User: The target is a STAS domain-containing protein from Streptomyces.

Target sequence: MTLTARPGRDEVTRLCAELGAAPPGDVVCEVGAVAPADLAAVDALARLKLAAGRRGHRIRFHGAGPELRALLLLTGLDGPLGNP

Starting minibinder sequence: PDRRLKRLLRRSKRARRVVKPIIARLERDHEAAGGTGALEDFVEIIGRLKAFRRRVIALIAILREYLGEPVTD

Predicted structure:
Amino acid sequence: MTLTARPGRDEVTRLCAELGAAPPGDVVCEVGAVAPADLAAVDALARLKLAAGRRGHRIRFHGAGPELRALLLLTGLDGPLGNP
Amino acid sequence: PDRRLKRLLRRSKRARRVVKPIIARLERDHEAAGGTGALEDFVEIIGRLKAFRRRVIALIAILREYLGEPVTD
């Protein structure tokens, strides 16, 4: 699954509903389109991670650009979100 | 120069302001989930954001002192 450039609360909710229709498992979420790399983007990733986990999905994020990766490192969330 | 440091100060103040409601909302989501299941993920993420905010607050204080700006608004 792939996030849009500015994922909002509605997109996170919709993606979680799609995950709920699937059996629990590993999910890879492409975040390369996410821009700008700001705290709202970090918030969206955290929300999706937690919401997916409540539904039995283990979500990994992939393809973060250098600015988003740097922000995840600064906030200390690179580990908890499993960002490569 | 001072212009780059003043911009960093403004961005740091914005980060301090913006991250606070994110932390508060995650805390409410954690409570609403009954504090079970993904508890460790919630606690870890919330803790990391709080630590980030503390570092930002410390940076703001350093920049205000260096630039000669008031410590309080």

All structures and outcomes here are computed predictions rather than measurements, and real binding may differ.

The first candidate is I45K. Ile45, on the binder's second helix, rests against the target's Leu50 and Leu77. Is the mutation predicted to be beneficial, detrimental, or neutral?

Reply: Strongly detrimental. The binder can no longer be placed reliably on the target, probably because a charged lysine is costly to bury among leucines. The starting design remains the running best.

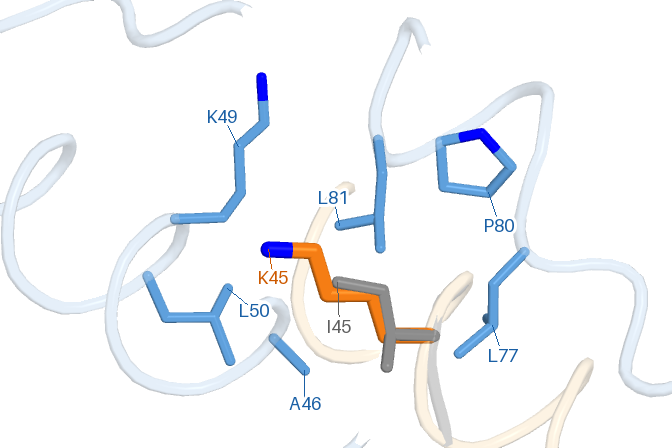
I45K laid onto the earlier pose, with the old side chain in gray, the new one in orange, and target Ala46, Lys49, Leu50, Leu77, Pro80 and Leu81 in blue. In every panel, a dashed line is a polar contact in that particular model; the text goes by what most predictions agree on, which may be fewer bonds.

User: The binder's Glu40, in the second helix, has no stable contact with the target. Would E40P disrupt binding?

Reply: No, predicted binding looks undisturbed. Pro40 makes no lasting contact either, and proline may be tolerated because it sits near the helix's start. The mutation is not kept.

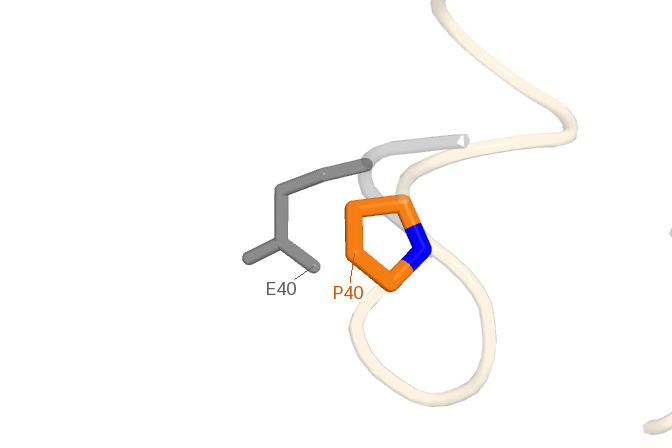
E40P, with no target residue near enough to show.

User: A32E/G47T/I62F changes Ala32 in the binder's first helix and Gly47 and Ile62 in its second, none in steady contact with the target. Would it bind better or worse than the running best?

Reply: Neither; the prediction is about the same. The new side chains also stay off the target, which likely explains it. The running best is unchanged.

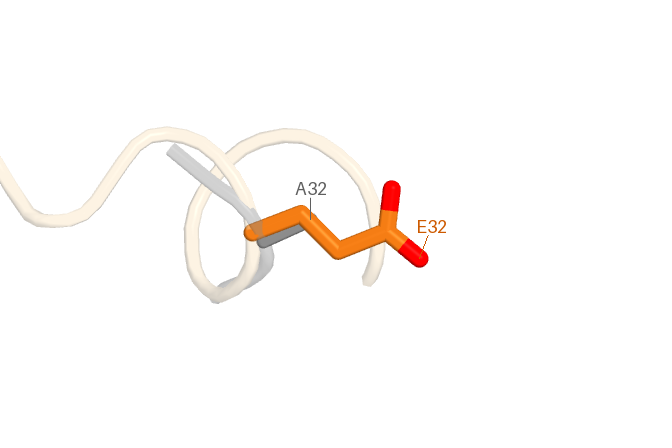
A32E, with no target residue within drawing range.

User: Arg55, on the binder's second helix, hydrogen-bonds to the backbone of target Leu74. True or false: R55K would favor binding.

Reply: False; binding is expected to be unaffected. Lys55 only grazes that leucine, suggesting the hydrogen bond is dispensable. Arg55 stays.

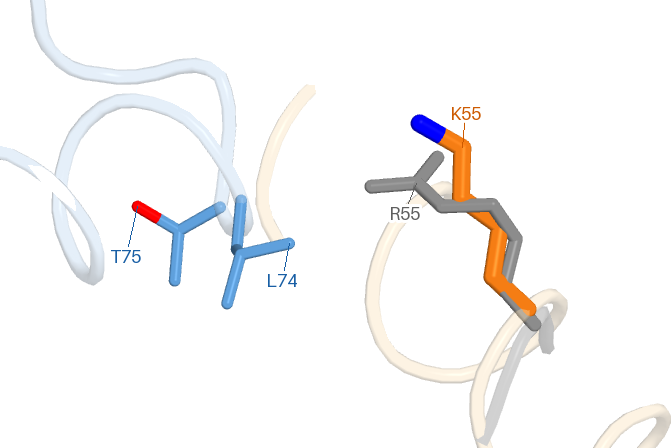
R55K beside target Leu74 and Thr75.

User: Next is R25E/I45L. The binder's first-helix Arg25 forms a salt bridge with target Asp43 but lies near the like-charged target Arg47, while Ile45 touches target Leu50 and Leu77. Beneficial, detrimental, or neutral?

Reply: Neutral, by prediction. The binder's Glu25 and Asp29 both pair with target Arg47, and its Leu45 meets target Ala46, Leu50 and Pro80. Leucine plausibly preserves the hydrophobic fit while glutamate swaps charged partners, though opposing effects could cancel. Neither is kept.

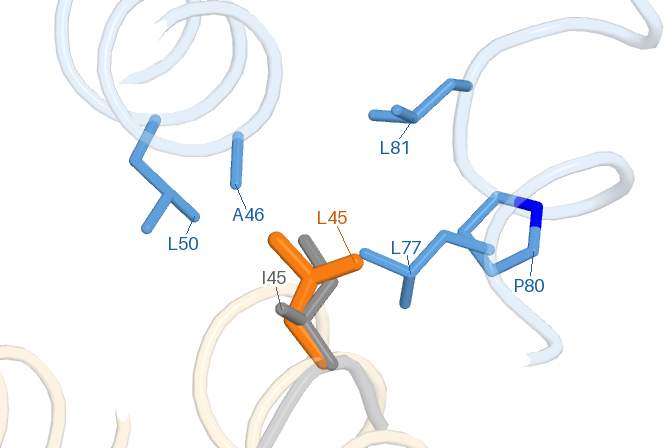
I45L among target Ala46, Leu50, Leu77, Pro80 and Leu81.

User: The binder's Val18, in the first helix, leans on target Leu39, while its Ser12 and Ala51 have no steady partners. Would S12A/V18D/A51P disrupt binding?

Reply: No, modelled binding holds. Asp18 only brushes target Leu39, Ala12 and Pro51 stay off the interface, and binder Ile45 gains contact with target Ala46. A mid-helix proline usually costs stability, and the contacts do not explain its tolerance here. These mutations are left behind.

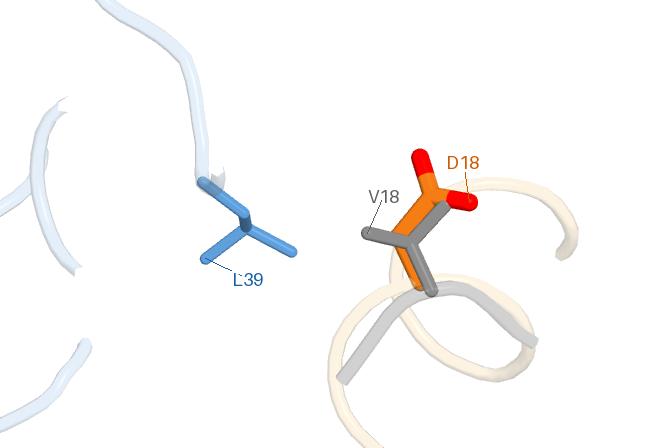
V18D next to target Leu39.

User: Phe42, on the binder's second helix, sits against target Leu50. Would F42W bind better or worse than the running best?

Reply: Better, in the prediction. Trp42 keeps that contact, while binder Leu26 now meets target Ala46 and Arg47, and binder Asp29 forms a salt bridge with that arginine. The larger ring may adjust how the first helix settles on the target. F42W is carried forward.

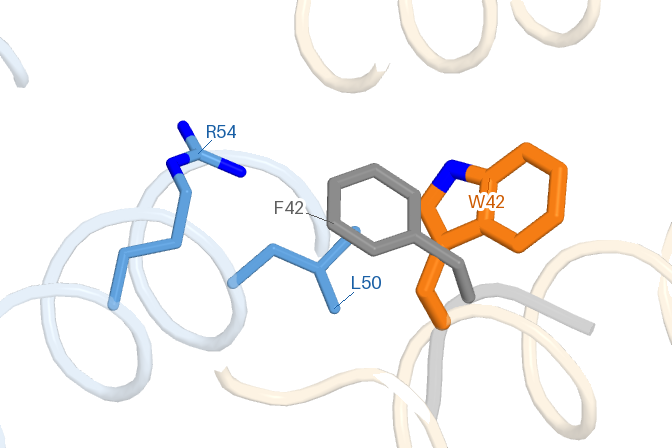
F42W with target Leu50 and Arg54.

User: Ile46 and Arg64, in the binder's second helix, make no consistent target contact. True or false: relative to the running best, I46V/R64A would favor binding.

Reply: True, as modelled. Neither new residue engages the target, but binder Val19 now reaches target Leu39. An indirect change in helix packing is possible, although neither mutation can be credited alone. Both join the running best.

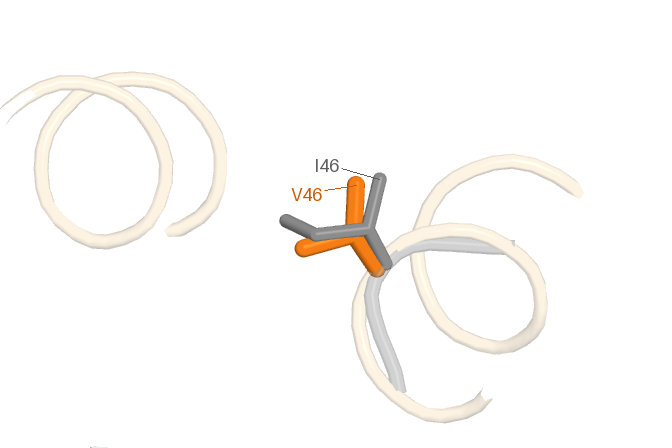
I46V, with no target residue close enough to draw.

User: Consider P1S/R25S/W42F. The binder's terminal Pro1 has no steady contact, its Arg25 pairs with target Asp43 close to target Arg47, and its Trp42 touches target Leu50. Beneficial, detrimental, or neutral?

Reply: Predicted to be beneficial. Ser25 hydrogen-bonds to target Arg9 and Arg47, and binder Asp29 adds a salt bridge to target Arg9. The restored Phe42 still meets target Leu50, and Ser1 stays off the interface. Removing a positive charge beside the target's arginines plausibly helps, but that change is not isolated. This candidate becomes the running best.

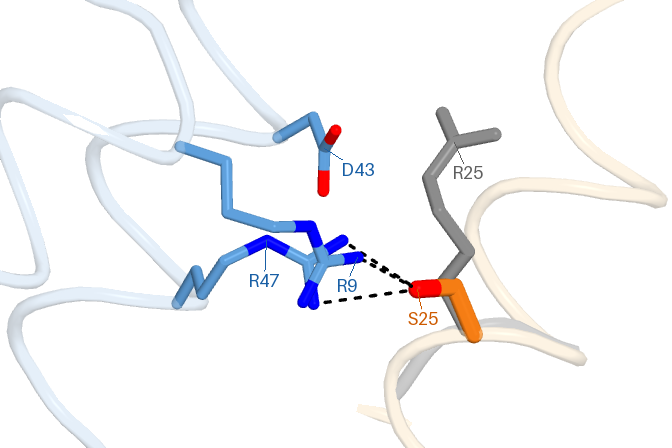
R25S with target Arg9, Asp43 and Arg47.

User: The binder's first-helix Asp29 pairs with target Arg9 and Arg47, and its second-helix Phe52 lies against target Leu74 and Thr75. Would D29Q/F52Q disrupt binding?

Reply: Yes, predicted binding is severely disrupted. Gln29 trades the salt bridges for a hydrogen bond to the backbone of target Arg47 and packing against Arg47 and Arg54. Gln52 bonds to the backbone of target Leu74 and touches the neighboring Thr75 and Gly76.

The first helix also seems to shift: binder Arg14 and Ala15 meet target Leu74, binder Val19 moves from target Leu39 to Thr75, and binder Ser25 loses its hydrogen bonds. Lost charge pairing, lost aromatic packing, or both could be responsible. The running best stands.

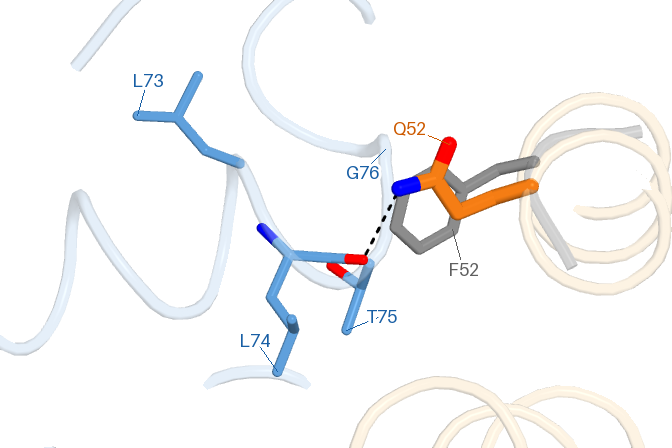
F52Q, with the old binder laid onto the new pose, beside target Leu73, Leu74, Thr75 and Gly76.

User: Binder Ser25 hydrogen-bonds to target Arg9 and Arg47. Would S25D bind better or worse than the running best?

Reply: Neither; it is computed to be about the same. Asp25 forms a salt bridge with target Arg47, perhaps an even trade for serine's hydrogen bonds. Ser25 stays.

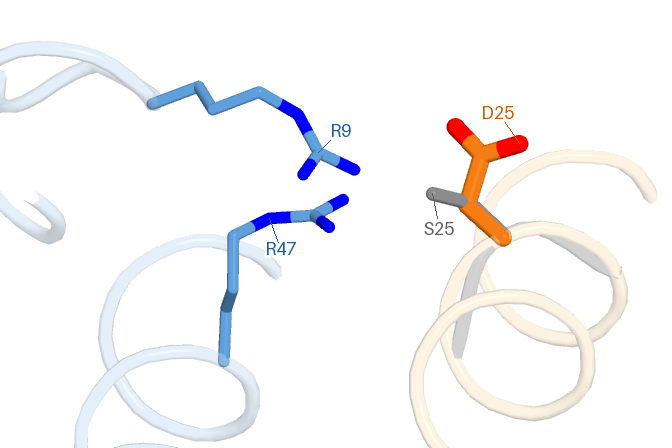
S25D near target Arg9 and Arg47.

User: The binder's first-helix Ile22 contacts target Leu39 and Asp43, and its second-helix Glu44 touches target Pro80. True or false: I22M/E44V would favor binding.

Reply: False; predicted binding is unaffected. Met22 retains target Asp43 but not Leu39, and Val44 touches target Pro80, which binder Arg48 no longer reaches. These contacts appear to allow some variation. Neither mutation is adopted.

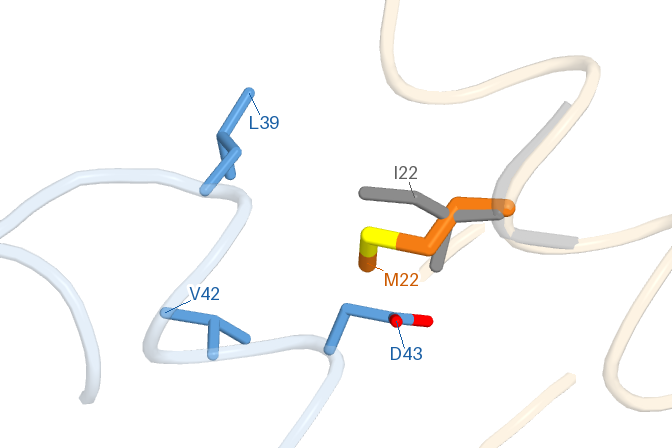
I22M with target Leu39, Val42 and Asp43.

User: E40P/A64S changes Glu40 and Ala64 in the binder's second helix, both without steady target contacts. Beneficial, detrimental, or neutral?

Reply: Neutral in the prediction. Pro40 and Ser64 also lie outside the interface, which probably explains it. The running best stays as it is.

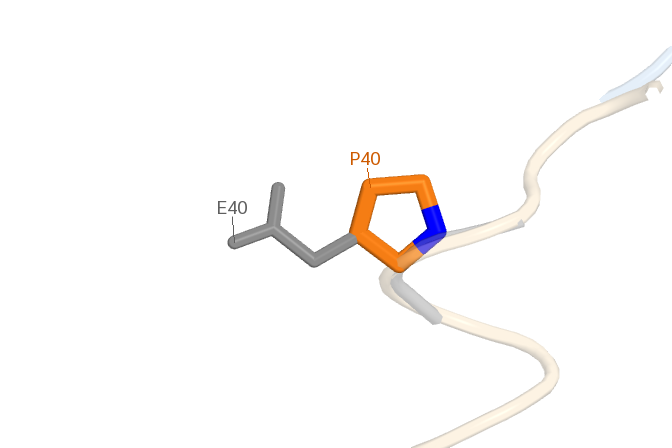
E40P, with no target residue close enough to appear.

User: Gly37, in the binder's connecting loop, just skims target Arg54, and binder Phe52 rests on target Leu74 and Thr75. Would G37Y/F52I disrupt binding?

Reply: Yes, binding is predicted to be far worse, and no dependable bound arrangement emerges. Tyrosine may strain a turn suited to glycine, or isoleucine may fail to cover the surface the ring did. Both candidates that replace Phe52 fare badly, but each carries another mutation. This pair is dropped.

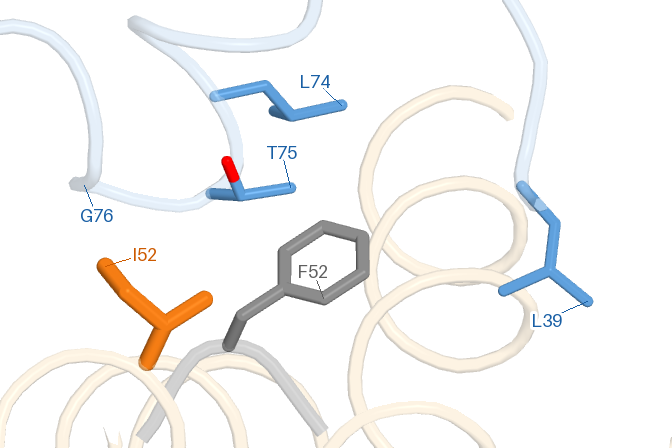
F52I with target Leu39, Leu74, Thr75 and Gly76.

User: In the binder, Asp29 pairs with target Arg9 and Arg47, loop residue Ala38 touches target Gly53 and Arg54, and second-helix Leu49 meets target Leu77. Would D29S/A38K/L49F bind better or worse than the running best?

Reply: Neither; expected binding is similar. Ser29 hydrogen-bonds to target Arg47, and Lys38 has no steady partner. Binder Ser25 loses target Arg9, and binder Leu26 loses target Ala46. However, Phe49 spans target Val42, Ala46 and Leu77, and binder Phe52 gains target Leu39, so added hydrophobic packing may offset the losses. Nothing is carried forward.

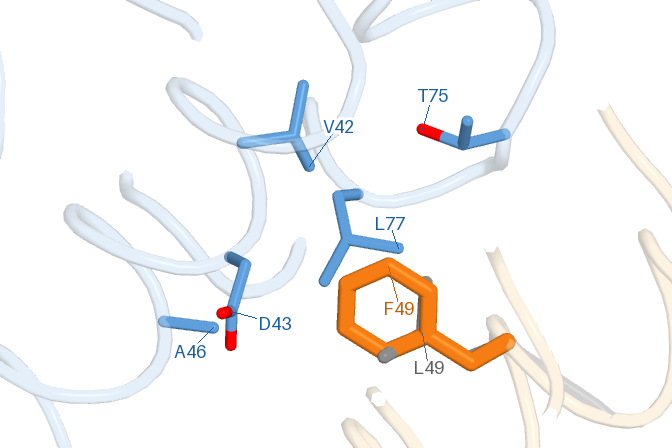
L49F among target Val42, Asp43, Ala46, Thr75 and Leu77.

User: In the running best, Ile45 nestles against target Lys49, Leu50 and Leu77. True or false: I45W would favor binding.

Reply: False; it is predicted to disfavor binding greatly. Trp45 reaches the target's Leu45, Ala46, Lys49, Phe61, Leu77, Pro80 and Leu81, but loses Leu50. The ring is probably too bulky for the site, so wider contact need not mean a better fit. Ile45 stays.

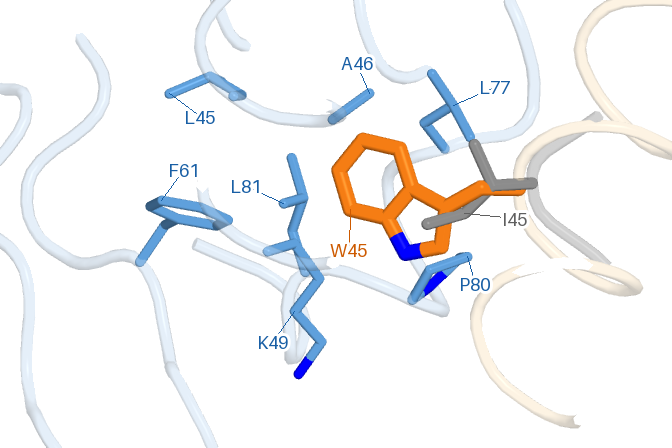
I45W amid target Leu45, Ala46, Lys49, Phe61, Leu77, Pro80 and Leu81.

User: Binder Val18 touches target Leu39. Is V18T beneficial, detrimental, or neutral?

Reply: Neutral, as computed. Thr18 keeps the contact, likely because it shares valine's branched shape. The mutation is not kept.

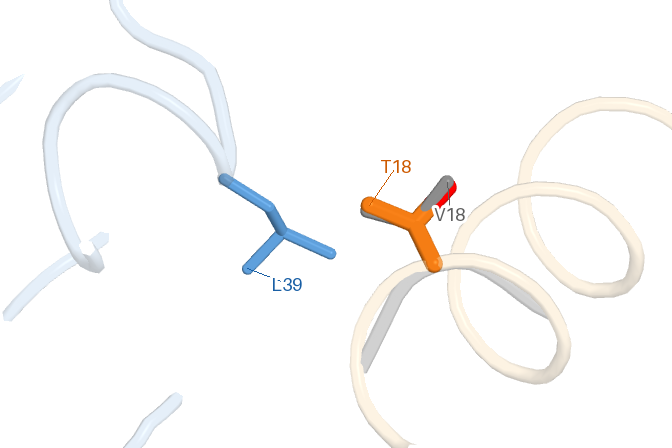
V18T beside target Leu39.

User: Which design is best overall?

Reply: The one reached with P1S/R25S/W42F, which is predicted to bind far better than the starting design. With Phe42 restored, it differs from the start by P1S/R25S/I46V/R64A.

Final sequence: SDRRLKRLLRRSKRARRVVKPIIASLERDHEAAGGTGALEDFVEIVGRLKAFRRRVIALIAILAEYLGEPVTD

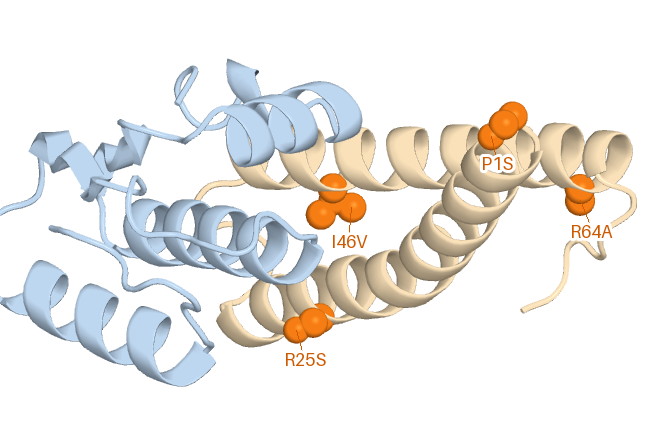
The whole final complex, with the target in pale blue, the binder in pale orange, and side chains that differ from the start as orange spheres.

User: What does this target want from a binder?

Reply: The predictions favor a hydrophobic face on the binder's second helix, with Phe42, Ile45 and Leu49 covering target Leu50 and Leu77, and Phe52 on target Leu74 and Thr75. Position 45 suits a medium aliphatic side chain, isoleucine or apparently leucine. Position 42 accepts phenylalanine or tryptophan, and 52 is probably best left aromatic. Binder Arg48 and Arg55 bond to the target backbone at Gly76 and Leu74, respectively, though lysine serves as well at 55.

On the first helix, they favor Val18, Val19 and Ile22 around target Leu39, with some latitude at 18 and 22, and Leu26 against target Ala46 and Arg47. The target's Arg9 and Arg47 are well matched by serine or aspartate at binder position 25 and aspartate at 29. The binder's small Ala33 and Ala38 fit against target Arg54.

The predictions argue most clearly against lysine or tryptophan at binder position 45. Less certainly, since these changes come in combinations, they argue against replacing Phe52 or leaving a positive charge at position 25.